Biochemist: What surface does this nanobody cover on its target, a bacterial DUF5679 domain-containing protein?
The target sequence is MSAKVFNRQAELLWESVPPAVRPTLLCNVWCGQCRTEVEIVDYSGKEKAGDLILQGRCAVCDGRVARLIETADRRNPMI
The starting nanobody is QVQLVESGGGLVQPGGSLRLSCAASGFNSSDYVMYWVRQAPGKGPEWLSHMISSGGRAKYTDSVKGRFTISRDNAKNTLYLQMNSLKPDDTAVYYCVALRKSRILKYYWGQGTQVTVSS

The predicted pose of the binder on its target:
Amino acid sequence: MSAKVFNRQAELLWESVPPAVRPTLLCNVWCGQCRTEVEIVDYSGKEKAGDLILQGRCAVCDGRVARLIETADRRNPMI
Amino acid sequence: QVQLVESGGGLVQPGGSLRLSCAASGFNSSDYVMYWVRQAPGKGPEWLSHMISSGGRAKYTDSVKGRFTISRDNAKNTLYLQMNSLKPDDTAVYYCVALRKSRILKYYWGQGTQVTVSS
């Protein structure tokens, strides 16, 4: 596994994701070359407009992959 | 509403086996990844296992590899965890979790089922 690189804002967003959710989240990343969900490796994190963007490589084909994670509850929980 | 209902927990002796089930409703199974987490007394939640989309393979946390097997029946929208060679350290509440397959971080936890391994 490569080192993770996150700026401070992205780190805060990532910390808001429960540790028990993270392994599954990291294996649910779309790879256009493989045409399926794959594990992202060698990834970094950036914040954009309140959302977390993970950027890295597909564990299967080494192609570039990214995942936008909307961690803010802007669409609200259904309670 | 999304609903996850775990069952199959109970009291078992060390070395014994249990099969957990998680019945899901209120969502299309193709839109979510279901997986297992447990929480032992006095500890934070621990990710256990999920299925990998490609090839139907699974990943496991090291402490359960070779003893636990995750499987899924998509027609029944039900996730299973076969637990063999149980140890006292496996005592925990076991939760089913459904994670949405989208950029929106959205996930649901079931109520949990208690597993107690004691002689």

Structural biologist: It covers a helical stretch around target A20, V21 and T24, and its CDR3 loop runs alongside target E70. Every structure and binding outcome here comes from computation, with nothing measured. Numbering is sequential along each chain, without an antibody scheme, and replacements are always in the binder.

Biochemist: What about Y to N at position 35, K to N at 101 and R to L at 103?

Structural biologist: Y35 touches target T24, K101 touches N28, and R103 meets L68 and forms a salt bridge and backbone hydrogen bond with E70. Computed binding drops sharply, and no reliable pose emerges. Losing a ring and a charge pair together may be too much.

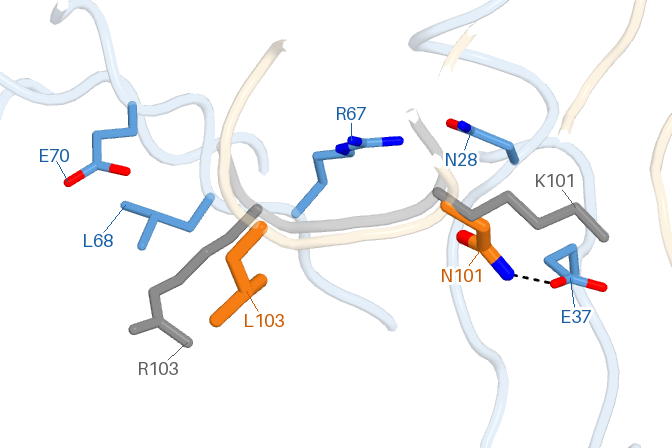
R to L at 103 and K to N at 101 near target N28 and E70, with old side chains gray, new ones orange and target residues blue. Here and below, any dashes link polar atoms that lie close in one sampled model; a bond that most other predictions lack is treated as absent in the text.

Biochemist: From the start again, Y to F at 35, I to P at 104 and Y to I at 107?

Structural biologist: Y35 lies against target T24, I104 against E70, and Y107 against P18 and V21. This is a predicted gain and becomes the best design so far. F35 adds target V21, P104 adds D73, and I107 keeps both partners. Dropping hydroxyls may suit the greasy patch around V21, though the three replacements share the credit.

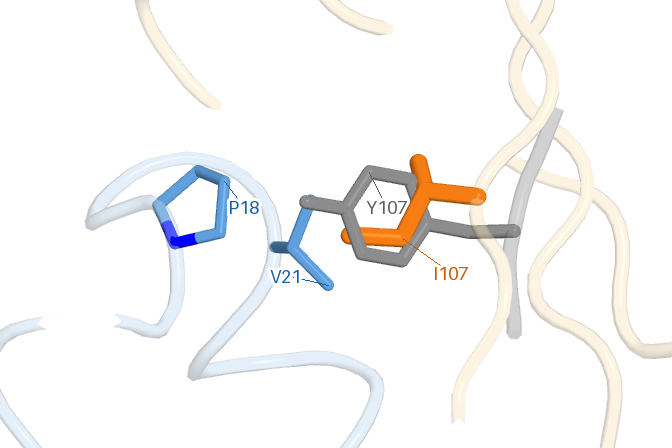
Y to I at 107 beside target P18 and V21.

Biochemist: And F to Y at 35, P to I at 104 and I to E at 107?

Structural biologist: F35 covers target V21 and T24, P104 meets E70 and D73, and I107 meets P18 and V21. The design scores far below the best so far. Contacts with target V21, D73 and P18 disappear at the respective positions, suggesting poorer packing.

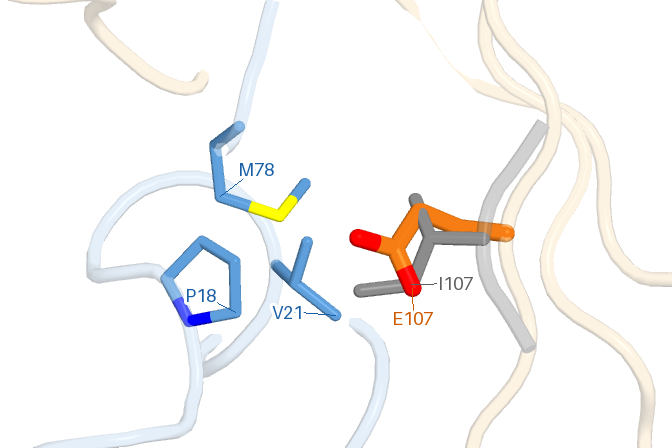
I to E at 107 near target P18 and V21.

Biochemist: V to S at 33 with I to F at 52?

Structural biologist: V33 touches target T24, while I52 has no consistent partner. Computed binding goes up, and both replacements are kept. S33 hydrogen-bonds to target N28, and F52 spreads over C27, E37 and V38. Binder S54 and R57 gain hydrogen bonds to target T36 and the E37 backbone, so the ring may seat CDR2 against that strand.

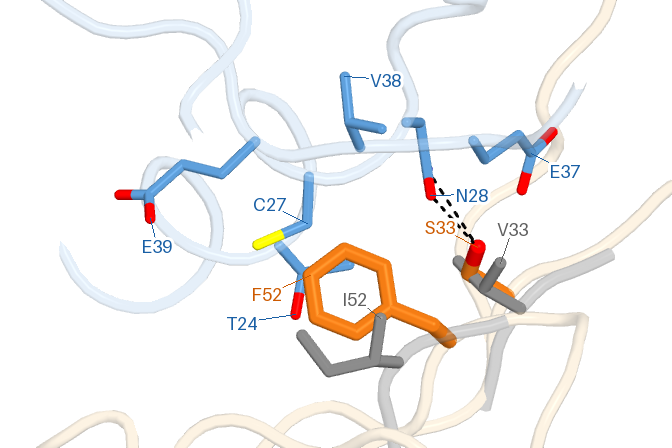
I to F at 52 and V to S at 33 near target C27, N28, E37 and V38.

Biochemist: S to Y at 33, F to S at 35 and P to K at 104?

Structural biologist: S33 bonds to target N28, F35 covers V21 and T24, and P104 only grazes E70 and A72 in this model. The predicted loss is large. Y33 and S35 hydrogen-bond to target E37 and T24, but position 35 leaves V21 and binder H50 lets go of T24. The new bonds apparently cannot replace that packing.

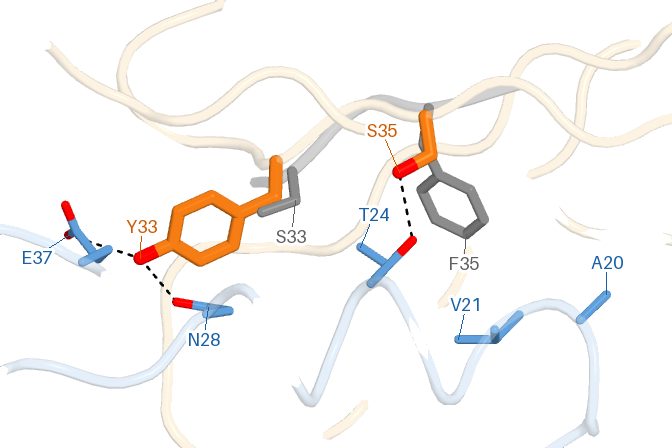
S to Y at 33 and F to S at 35 near target V21, T24, N28 and E37.

Biochemist: S to V at 33, F to I at 52 and S to R at 102?

Structural biologist: S33 bonds to target N28, F52 covers C27, E37 and V38, and S102 has no regular contact. This underperforms in silico. V33 touches target T24 and N28, but I52 and R102 find no partner, and CDR2 loses hydrogen bonds to the strand. That fits an anchoring role for F52.

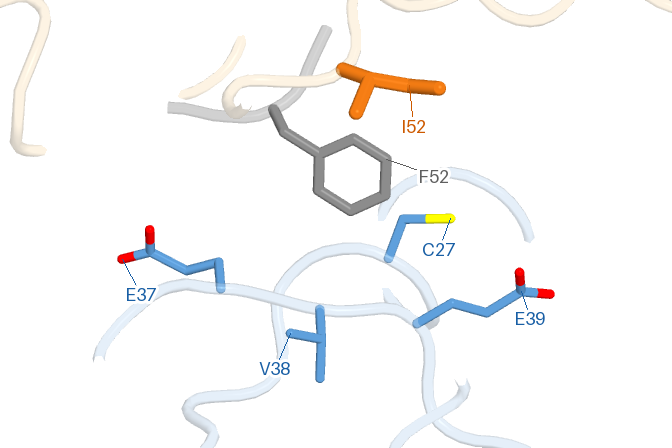
F to I at 52 beside target C27, E37 and V38.

Biochemist: S to R at 53 and R to G at 100?

Structural biologist: S53 hydrogen-bonds to target E37, and R100 makes no lasting contact. Computed binding is about level, so neither is kept. R53 merely brushes target E37, without a salt bridge, and G100 skims R67.

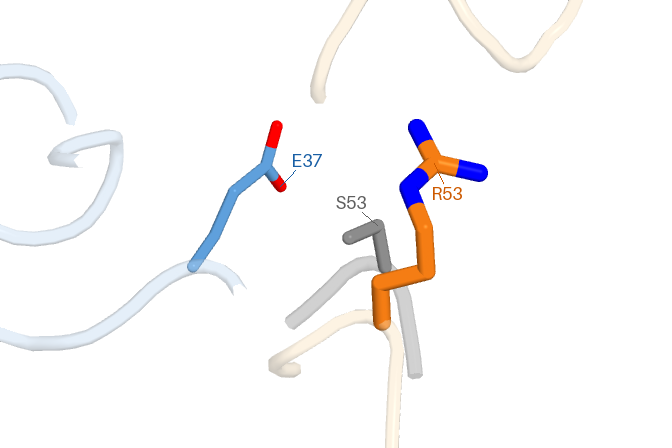
S to R at 53 beside target E37.

Biochemist: F to Y at 35, F to I at 52 and I to E at 107?

Structural biologist: F35 touches target V21 and T24, F52 touches C27, E37 and V38, and I107 touches P18, V21 and I79. These replacements are predicted to weaken binding. The nanobody docks differently, with Y35 bonding to target E70 and E107 pairing with R67. Weaker hydrophobic anchors may let it move.

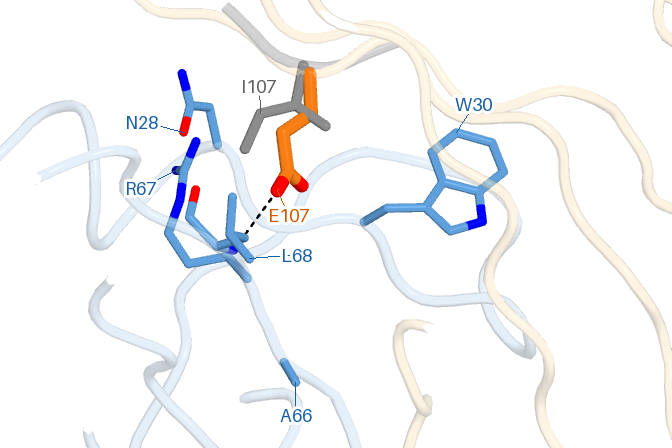
I to E at 107 near target R67 and L68, with the old binder laid onto the new pose.

Biochemist: F to N at 52, S to E at 54 and K to L at 59?

Structural biologist: All three hold the target strand: F52 at E37 and V38, S54 at T36, and K59 through a salt bridge with E39. Computed binding goes down steeply, leaving no trustworthy pose. The design probably sheds too much grip while adding negative charge near an acidic surface.

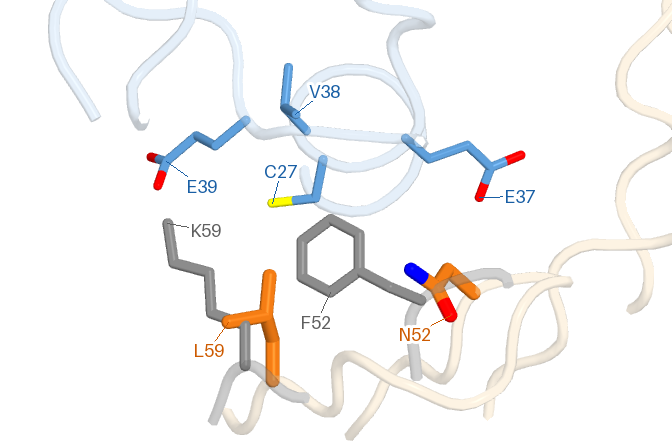
F to N at 52 and K to L at 59 near target C27, E37, V38 and E39.

Biochemist: S to D at 53 and R to Y at 57?

Structural biologist: Both old residues hydrogen-bond to target E37, R57 reaching its backbone. The design scores about the same and is not kept. D53 sits near the like charge of target E37, and Y57 has no consistent partner. The contacts don't explain why that is tolerated.

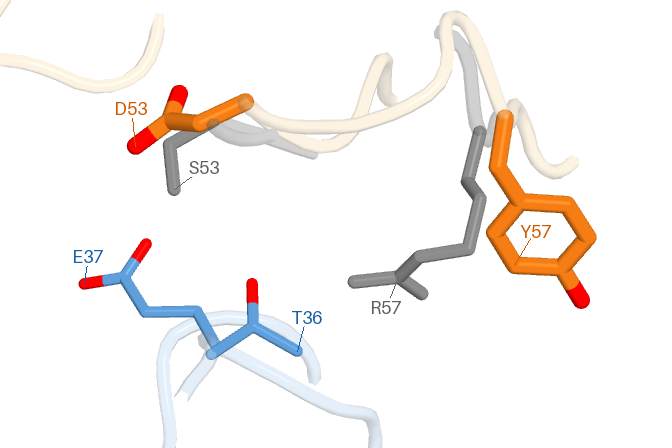
S to D at 53 and R to Y at 57 near target T36 and E37.

Biochemist: S to V at 33 and I to E at 107?

Structural biologist: S33 bonds to target N28, and I107 meets P18, V21 and I79. Predicted binding is essentially unchanged, so the best design so far stands. V33 touches target T24, and E107 still reaches P18 and V21. Either glutamate is tolerable here or valine offsets its cost.

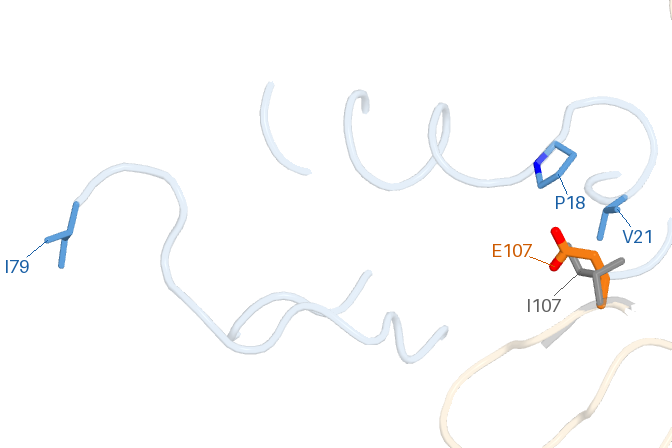
I to E at 107 near target P18, V21 and I79.

Biochemist: S to V at 33, S to R at 53 and R to G at 100?

Structural biologist: S33 and S53 bond to target N28 and E37, while R100 has no regular partner. This outperforms the best design so far in silico and replaces it. V33 rests against target N28, the R53 backbone and binder H50 bond to E37, and binder R103 reaches A72 and R74. The replacements at 53 and 100 were neutral as a pair, so valine seems to make the difference in this background, perhaps by fitting more snugly.

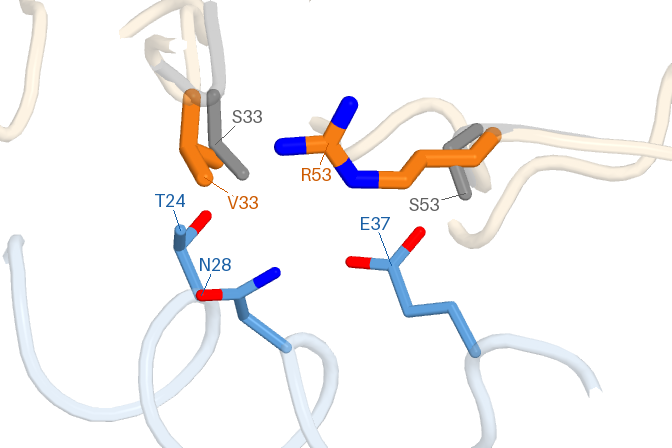
S to V at 33 and S to R at 53 near target T24, N28 and E37.

Biochemist: F to L at 35, R to K at 57 and K to R at 59?

Structural biologist: F35 covers target V21 and T24, R57 bonds to the E37 backbone, and K59 pairs with E39. The result is a large predicted loss. L35 misses target V21, K57 loses its bond, and R59 touches C27 instead of E39. Shape and reach seem to matter even when charge and greasiness are conserved.

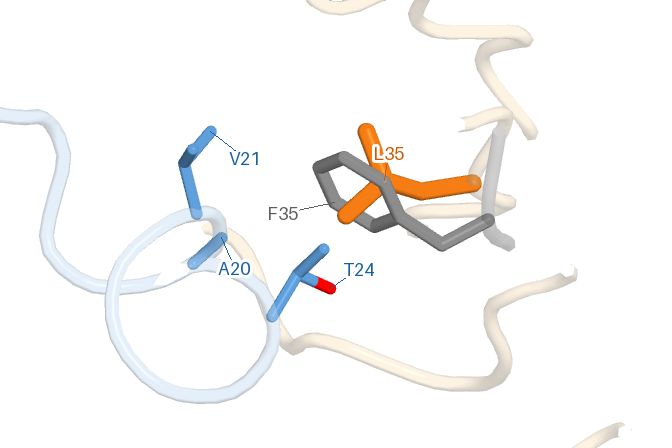
F to L at 35 near target A20, V21 and T24.

Biochemist: V to S at 33, F to L at 52 and I to T at 107?

Structural biologist: V33 touches target N28, F52 touches C27, E37 and V38, and I107 touches P18 and V21. The design scores far lower, with an uncertain pose. Serine at 33 worked earlier, so suspicion leans toward the shrunken hydrophobic side chains at 52 and 107.

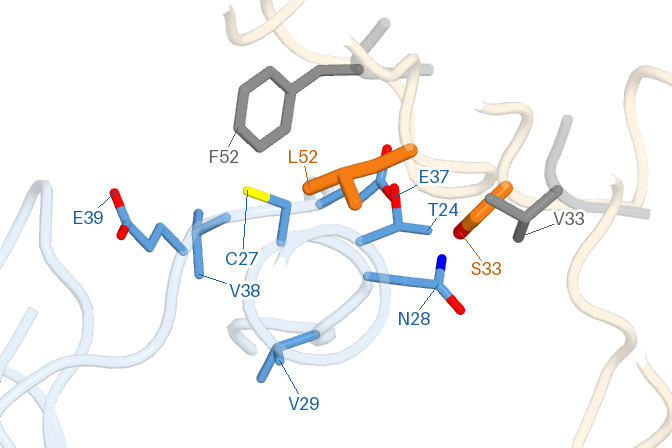
F to L at 52 and V to S at 33 near target C27, N28 and V38, with the variant laid onto the earlier pose.

Biochemist: H to Y at 50 and K to R at 59?

Structural biologist: H50 bonds to target T24 and E37 and touches C27, while K59 pairs with E39. Computed binding falls a long way, and the complex cannot be placed reliably. Tyrosine may be too bulky between helix and strand, though arginine at 59 also featured in an earlier large loss.

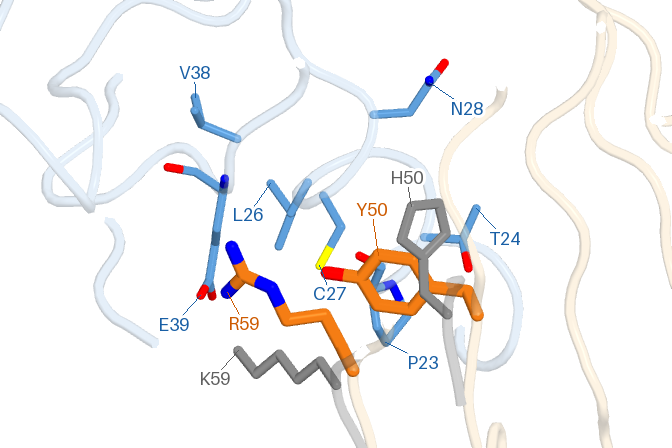
H to Y at 50 and K to R at 59 near target T24, C27 and E39, with the variant laid onto the earlier pose.

Biochemist: R to N at 53, R to Y at 57 and P to Y at 104?

Structural biologist: R53 and R57 bond to target E37, and P104 lies against T71 and D73. This underperforms badly in silico. Both bonds vanish, Y104 shifts toward target E70, and binder R103 loses a salt bridge with target D51. Tyrosine at 57 was tolerated before, so losing proline's hold on the loop shape is a plausible cause.

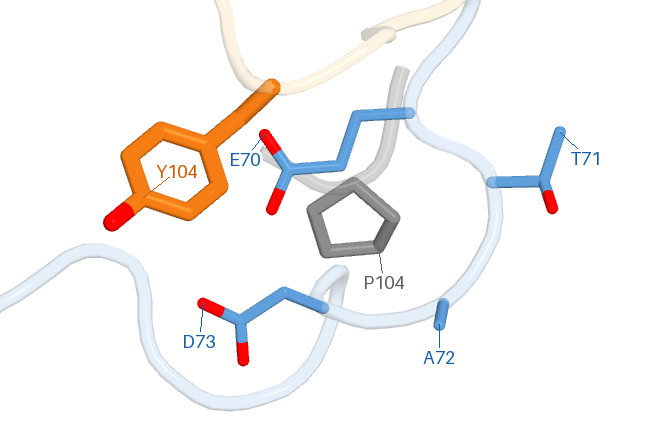
P to Y at 104 near target E70, T71 and D73.

Biochemist: F to Y at 35, F to Y at 52 and R to F at 53?

Structural biologist: F35 covers target V21 and T24, F52 covers C27, E37 and V38, and the R53 backbone bonds to E37. The combination is predicted to weaken binding greatly, with no dependable pose. Burying hydroxyls may be costly, though the starting design accommodates Y35 and the new ring at 53 could contribute.

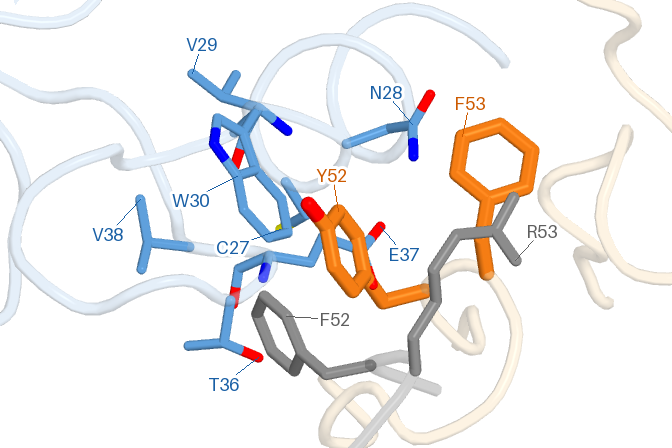
F to Y at 52 and R to F at 53 near target C27, E37 and V38, with the variant laid onto the earlier pose.

Biochemist: F to W at 35, H to N at 50 and S to I at 54?

Structural biologist: F35 meets target V21 and T24, H50 bonds to T24 and E37, and S54 bonds to T36. The design scores far below the best so far, and its docking is unresolved. Tryptophan may crowd the helix, and isoleucine cannot supply serine's side-chain hydrogen bond.

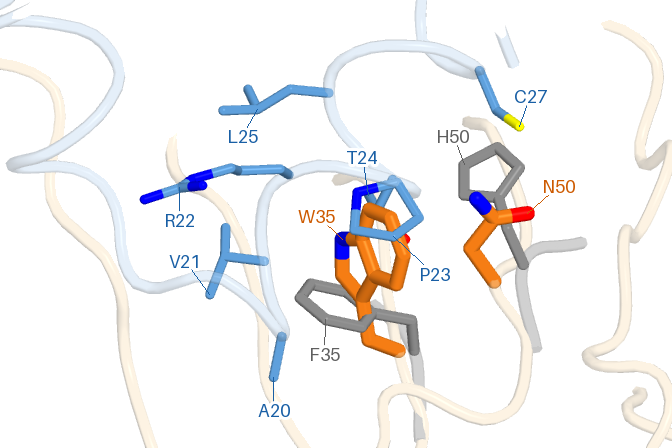
F to W at 35 and H to N at 50 near target V21, T24 and C27, with the variant laid onto the earlier pose.

Biochemist: Which design is best overall?

Structural biologist: The one carrying F35, F52, R53, G100, P104 and I107, with valine restored at 33. Its interface is confidently modelled, and its computed binding is far above the start.
Its sequence is QVQLVESGGGLVQPGGSLRLSCAASGFNSSDYVMFWVRQAPGKGPEWLSHMFRSGGRAKYTDSVKGRFTISRDNAKNTLYLQMNSLKPDDTAVYYCVALGKSRPLKIYWGQGTQVTVSS

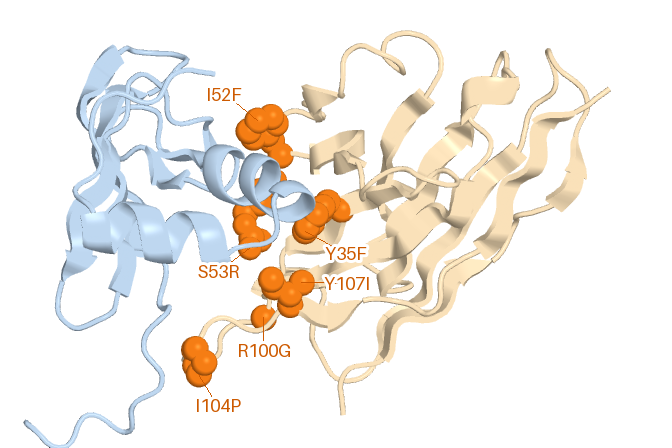
The final complex, with the target pale blue, the binder pale orange and side chains that differ from the start as orange spheres.

Biochemist: So what does this target want from a binder?

Structural biologist: The predictions favor hydrophobic cover over the target helix from binder F35, V37, W47, L99, L105 and I107, with V33 against target N28. They favor phenylalanine at 52 over target C27 and V38, surrounded by polar partners: binder H50 for target T24 and E37, S54 for T36, and K59 for E39. In CDR3, the favored design pairs R103 with target D51 and E70, has proline at 104, and bonds the L105 backbone to E70. Positions 53 and 57 look more forgiving. The predictions argue against resizing or adding polarity to the rings at 35 and 52, or disturbing H50 and K59, although those replacements always came with others, so individual blame remains an inference.